Mutating a nanobody against a TipAS domain

The target is the TipAS antibiotic-recognition domain-containing protein.

Target sequence: MSTEERQFTPEEEEYIRGCWDRTITKLVELFDGKTATDDPRALDTLAEHHGWIMEYWPIDFDMYIELGRFYVAFPEPYARFEAFRTGLADYVAEIVEAYARERRPQ

Starting nanobody, numbered sequentially rather than by an antibody scheme: QVQLVESVGGLVQPGDSLRLSCAASGPTLLINIMAWFRQVPGKEREFVSHIKWDGSTKYADSVEGRFTISRDSAKRTVYLQMNTLAPEDTAAYYCAARYLFLRMLFGLPDYGSWGQGTLVTVSS

Co-folded model of the target and the binder:
């Protein structure tokens, strides 16, 4: 049985994974520092990640919000956030919602 | 998250045509590939066709030229037009969705959502 075509090149995968890892590191720092989920630093963390991903994948604001919502709600991604810190997944979910409200392009 | 519901299949004769549909509900913006697979009992599930978000398509060699995958303008329903059906096409047909980044970031299977399957029987 043939495998489906690769979504990204190995180089693109490494880049995107690195962006995700850097973003998680920042989110953990914000969580540990008890930063409000609507703080500009939290929202900028998502904006930076979106900008990095767009270098390889032109995902618009609505797609990026859906990506954020999906990964905090899908069981395995949720568990990975919780492995970093208990409560991190819900904290990130709040940031995604604040980002959707406050940073939507006009 | 995304739920996939296939149309009812059918019993047809060799040479007949049949069109399957798969309706997606839920957060579909993250789906970058919709695909059809099929499985004969006792055998491994095999790829039939897919359509990517940019509209490009791919077909297994065994069905190319006979089957056509398409989708509606809202990208919520995909179709598989099956022409010139043969007994070898008898199988359970499954709709599947491949999510953006799922394997890459989380080591999860390529296809994160599957329909329950629909039986197509081509009489011999």

All structures and binding outcomes here are computed predictions, not measurements.

The starting binder is the baseline, and neither its R98 nor its F106 has known contacts, since it cannot be placed reliably on the target. In the model, do R to H at position 98 and F to D at position 106, both in CDR3, tighten or loosen the complex? They loosen it. The mutant's placement is also uncertain, so contacts offer no explanation.

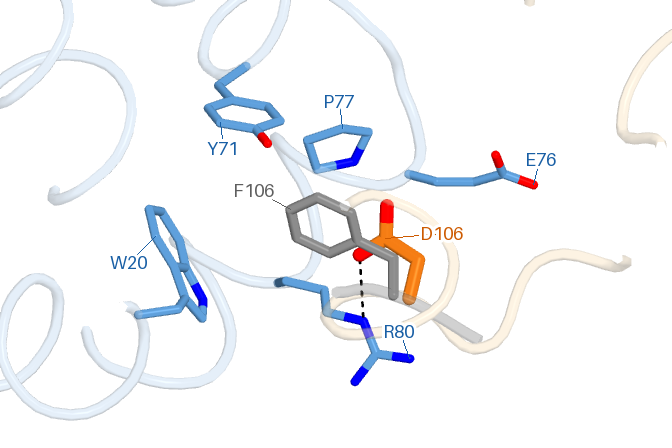
F to D at binder position 106 near target W20, Y71 and R80, with the old side chain gray, the new one orange and target residues blue. In every panel, a dashed line is a polar contact in that particular model; a bond that most other predictions lack is treated as absent in the text.

Is A to Y at position 35, a CDR1 site with no established contacts, a predicted upgrade or downgrade? A downgrade. The binder still finds no convincing position, and the cause is unclear.

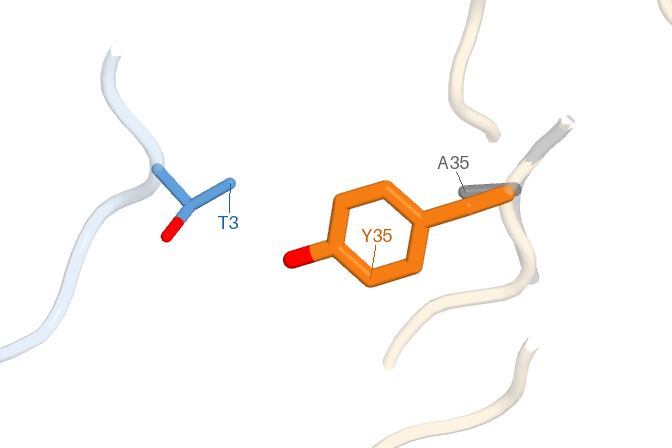
A to Y at position 35 near target T3, with the old binder laid onto the new pose.

Would you expect L to H at position 29 in CDR1 and W to M at position 53 in CDR2, where contacts are likewise unknown, to destabilize the complex? Yes, it is likely destabilized. With no dependable structure, neither mutation can be singled out.

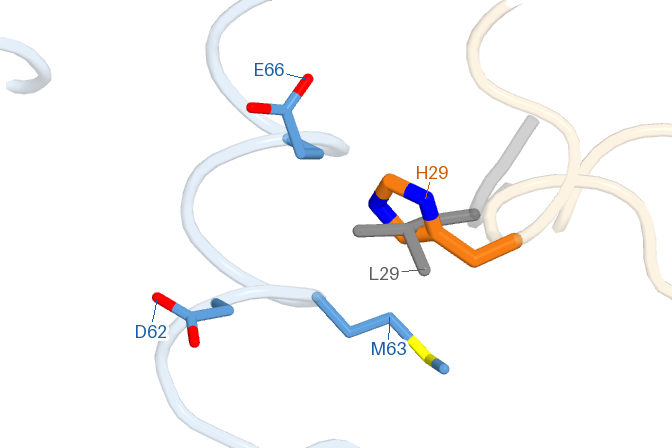
L to H at position 29, with target D62, M63 and E66.

Does the binder gain or lose predicted affinity with Y to W at position 99 and L to Q at position 105, two CDR3 sites without known partners? It gains, and this mutant becomes the baseline. A credible complex now appears, with binder W99 against target F70. Binder Q105 lies against target W20 and Y71, hydrogen-bonds to H49 and Y71, and makes a backbone hydrogen bond to W20. Glutamine's amide may anchor the loop as leucine cannot, though the two mutations share the credit.

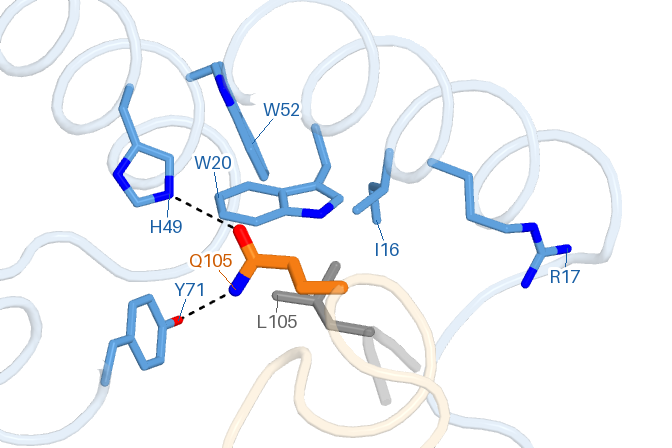
L to Q at position 105 among target W20, H49, W52 and Y71.

Binder F106 nestles among target W20, Y71, P77, R80 and F81, with a backbone hydrogen bond to R80. What does F to Y at position 106 do to target engagement? Much weaker engagement is predicted, and the binder no longer docks reliably. This largely nonpolar pocket probably lacks room or a partner for the added hydroxyl.

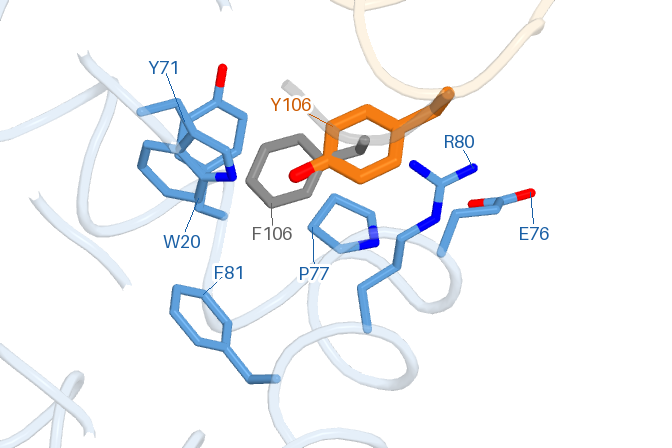
F to Y at position 106 among target W20, Y71, P77, R80 and F81.

Take L to V at position 29, N to T at 32, F to W at 101 and G to Y at 107. Binder L29 grazes target M63, N32 hydrogen-bonds to Q7, F101 rests against F8, I16, W52, I53 and Y56, and G107 skims R80. Does the modelled complex tighten or loosen? It loosens greatly, leaving no trustworthy arrangement. Crowding in CDR3 or loss of the bond to target Q7 could be responsible, but the effects cannot be separated.

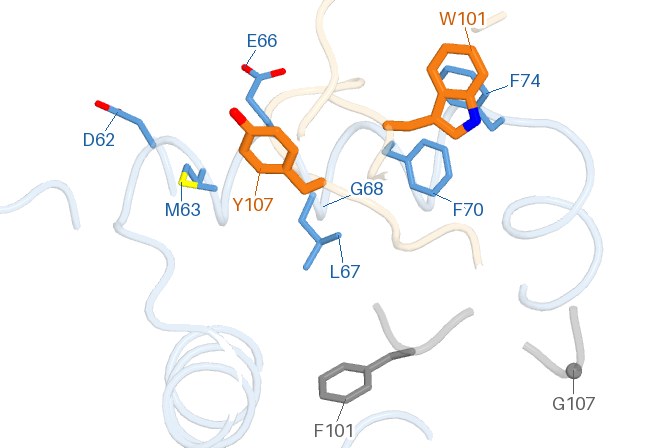
F to W at position 101 and G to Y at 107, laid onto the earlier pose, with target M63, E66, L67 and F70.

In CDR3, binder L100 leans on target F8 and W57. Is L to F at position 100 a predicted upgrade or downgrade? Neither; it is roughly a sideways move, and the baseline stays. The ring meets target I53, Y56 and W57, while binder H50 gains contact with target E4. One hydrophobic fit seems to replace another of similar worth.

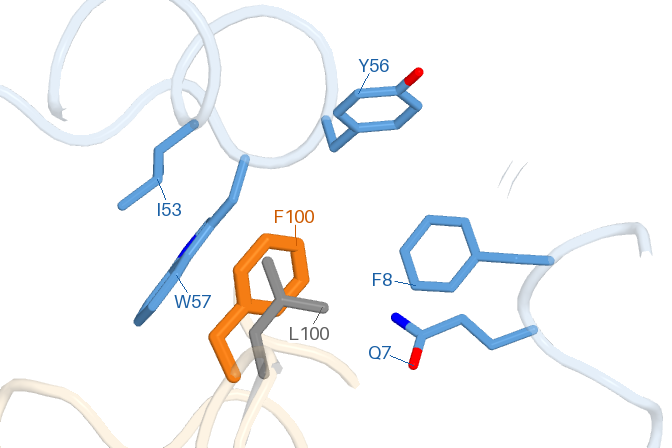
L to F at position 100, with target F8, I53, Y56 and W57.

Binder R103, in CDR3, forms a salt bridge with target E13 but sits near the positive R6 and R17. Would you expect R to K at position 103 to destabilize the complex? No, it is likely stabilized, and the mutation is kept. The lysine only brushes target R17. Easing the repulsion apparently outweighs losing the salt bridge.

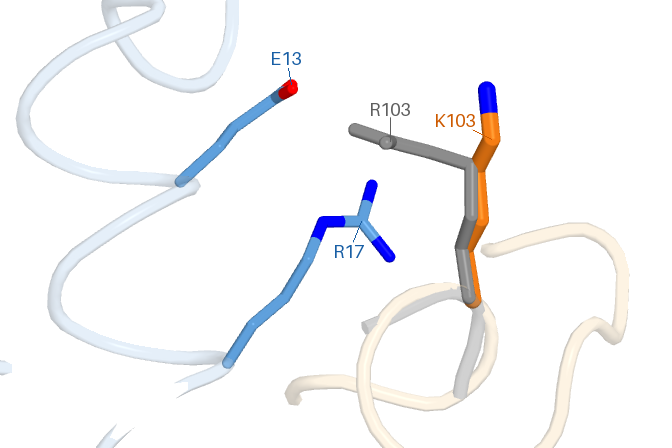
R to K at position 103 beside target E13 and R17.

Binder D110, also in CDR3, has no consistent contact with the target. Is predicted affinity gained or lost with D to E at position 110? Much is lost, and the binder's placement becomes uncertain. Contacts do not explain this, though the shorter aspartate may help shape the loop.

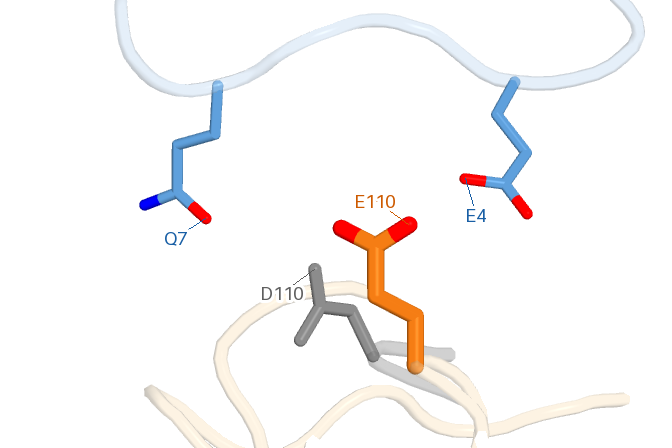
D to E at position 110, with target E4 and Q7.

Binder G112, near the end of CDR3, also makes no lasting target contact. What follows for engagement from G to Q at position 112? Probably weaker engagement. The glutamine finds no partner, while binder R98 loses its packing against target Q7, Q105 its hydrogen bond to H49, and L108 its contact with P77. This suggests an indirect shift of the loop.

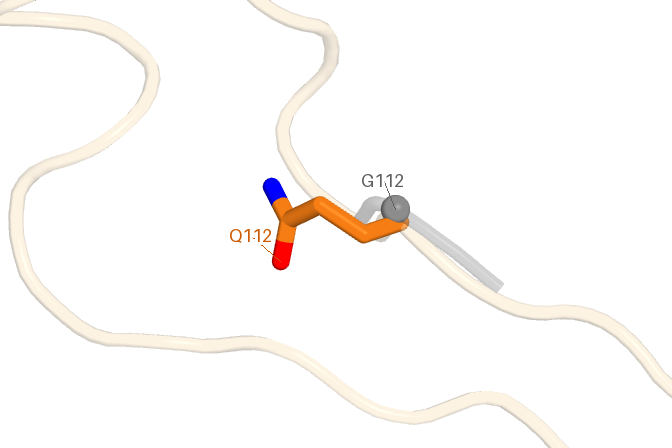
G to Q at position 112, with no target residue close enough to draw.

Binder W53 lies against target W57 and P58. Does W to R at position 53 tighten or loosen the modelled complex? It loosens it sharply, and no reliable docking remains. This baseline may depend on the tryptophan's broad nonpolar face.

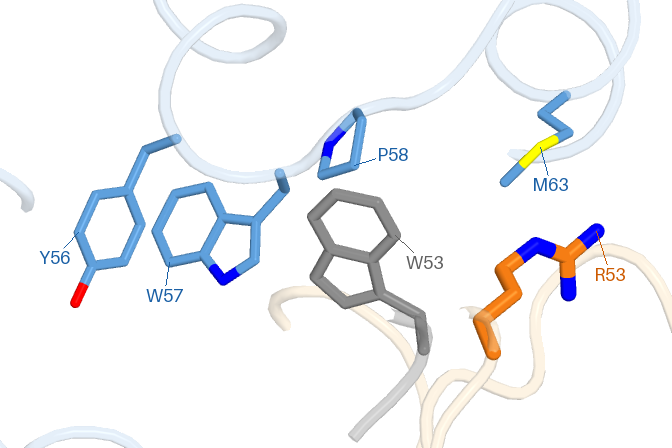
W to R at position 53, with target Y56, W57, P58 and M63.

Consider L to K at position 29, K to R at 52, L to I at 100 and F to G at 101. Binder L29 lightly touches target W57, M63 and E66, K52 has no regular partner, L100 contacts W57, and F101 sits against F8, I16, W52, I53 and Y56. Is the mutant a predicted upgrade or downgrade? An upgrade, and all four mutations are carried forward.

Binder I100 now rests on target W57 and L67, with a backbone hydrogen bond to Y71. Binder K29 only grazes target M63, as R52 does Q7 and G101 does W57 and Y71. Binder L102 gains packing against target Y71 and Q105 against W52, while R98 loses its hold on Q7. Removing the ring at 101 may let CDR3 settle differently, but no mutation here is tested alone.

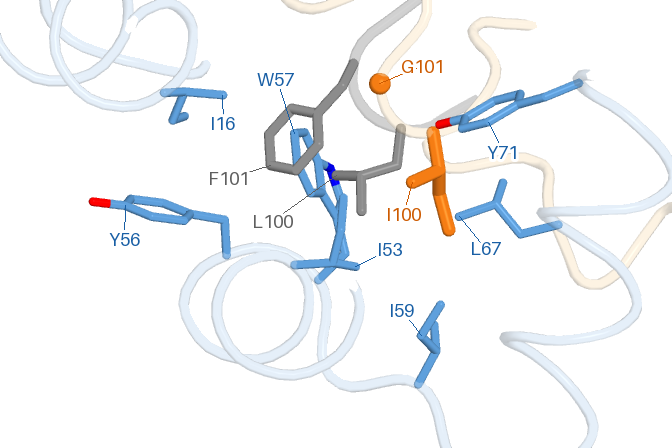
L to I at position 100 and F to G at 101, with target I53, W57, L67 and Y71.

Binder G112 still lacks a steady target partner. Would you expect G to Q at position 112 to destabilize this baseline's complex? No, it is likely stabilized, and the mutation is kept. The glutamine again makes no stable contact, but binder P27 gains packing against target F70 and R98 regains its hydrogen bond to Q7, while L108 leaves R80. The effect seems indirect and dependent on the surrounding sequence.

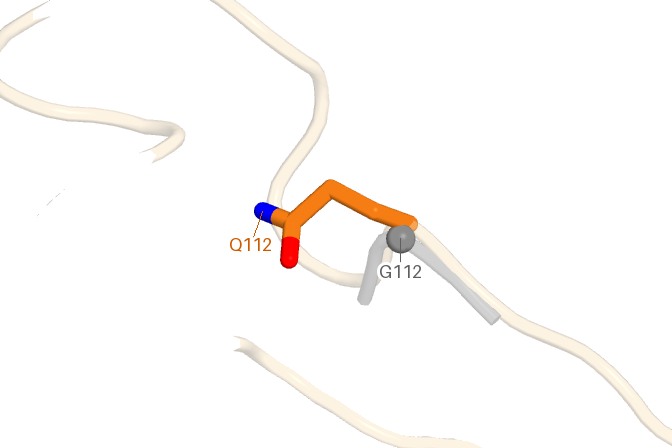
G to Q at position 112, with no target residue within drawing range.

Take I to Y at position 33, H to N at 50, R to H at 98 and F to E at 106. Binder I33 skims target E4 and Q7, H50 touches and hydrogen-bonds to E4, R98 hydrogen-bonds to Q7, and F106 occupies its pocket by W20 and F81. Is predicted affinity gained or lost? It falls steeply, and the docking becomes unreliable. Burying a charge at 106 is a plausible cause, though the other mutations may contribute.

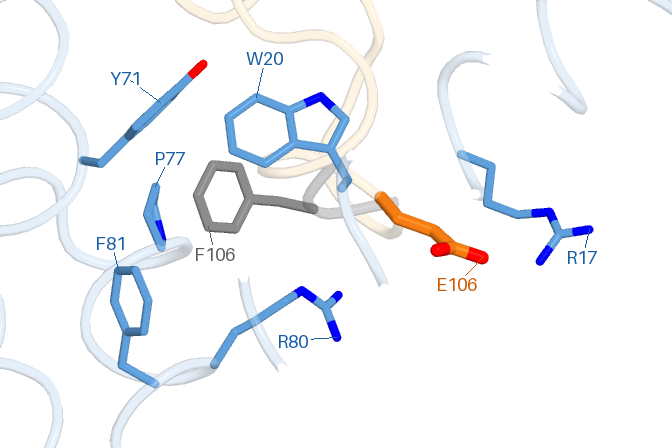
F to E at position 106 among target W20, Y71, P77, R80 and F81.

In CDR3, binder L102 sits against target F70 and Y71. What does L to M at position 102 mean for engagement? Probably little change, so the baseline stays. Methionine also reaches target F74 and P77. Binder V2 gains contact with target F70, while binder L30 trades F70 for M63. Either flexible nonpolar residue appears to suit this aromatic surface.

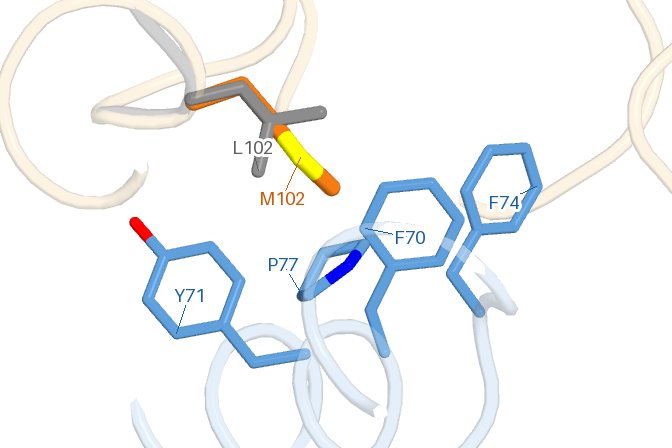
L to M at position 102, with target F70, Y71, F74 and P77.

Binder W53 now contacts only target P58. On this baseline, does W to R at position 53 tighten or loosen the modelled complex? It tightens it, and the mutation is kept. The arginine hydrogen-bonds to the backbone of target P58. Having already left target W57, the tryptophan probably has less packing to give up than before.

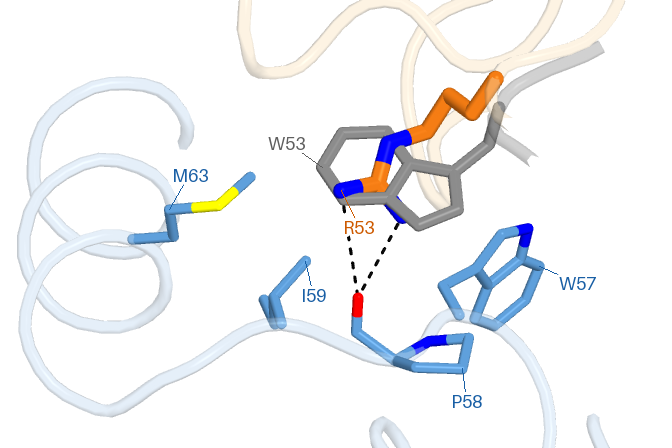
W to R at position 53, with target W57, P58, I59 and M63.

This mutant is the best overall, with a confidently modelled interface and far better predicted binding than the start. It carries K29, R52, R53, W99, I100, G101, K103, Q105 and Q112.

Final sequence: QVQLVESVGGLVQPGDSLRLSCAASGPTKLINIMAWFRQVPGKEREFVSHIRRDGSTKYADSVEGRFTISRDSAKRTVYLQMNTLAPEDTAAYYCAARWIGLKMQFGLPDYQSWGQGTLVTVSS

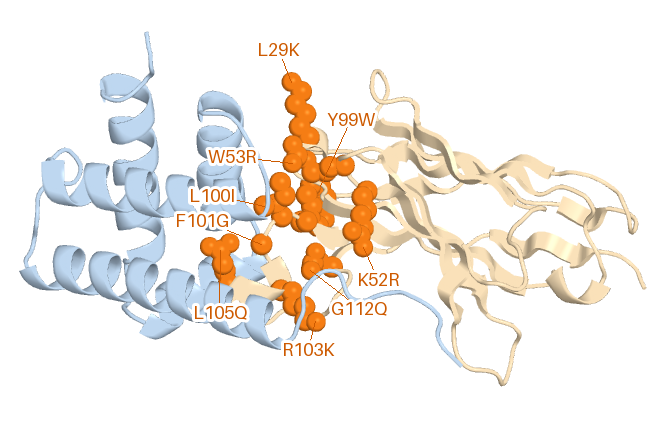
The whole final complex, with the target pale blue, the binder pale orange and side chains that differ from the start as orange spheres.

The predictions favor a CDR3 that covers the target's aromatic helical surface. They favor phenylalanine at binder position 106, against target W20, Y71, P77, R80 and F81, and glutamine at 105, bonding to target H49 and Y71. Nonpolar side chains suit binder positions 99, 100 and 102, against target W57, L67, F70, Y71 and F74, with some latitude at 100 and 102. Binder P27 and L30 add cover over target F70.

Polar contacts complete the modelled interface: binder N32 with target Q7, H50 and Y111 with E4, K58 with E5, and R53 with the P58 backbone. The predictions argue against tyrosine, and probably acidic residues, at binder position 106, arginine at 103 near the target's own arginines, and glutamate at 110. They favor arginine at 53 and glutamine at 112 only after the group of mutations at 29, 52, 100 and 101, so a rejected mutation can merit another try once the interface shifts.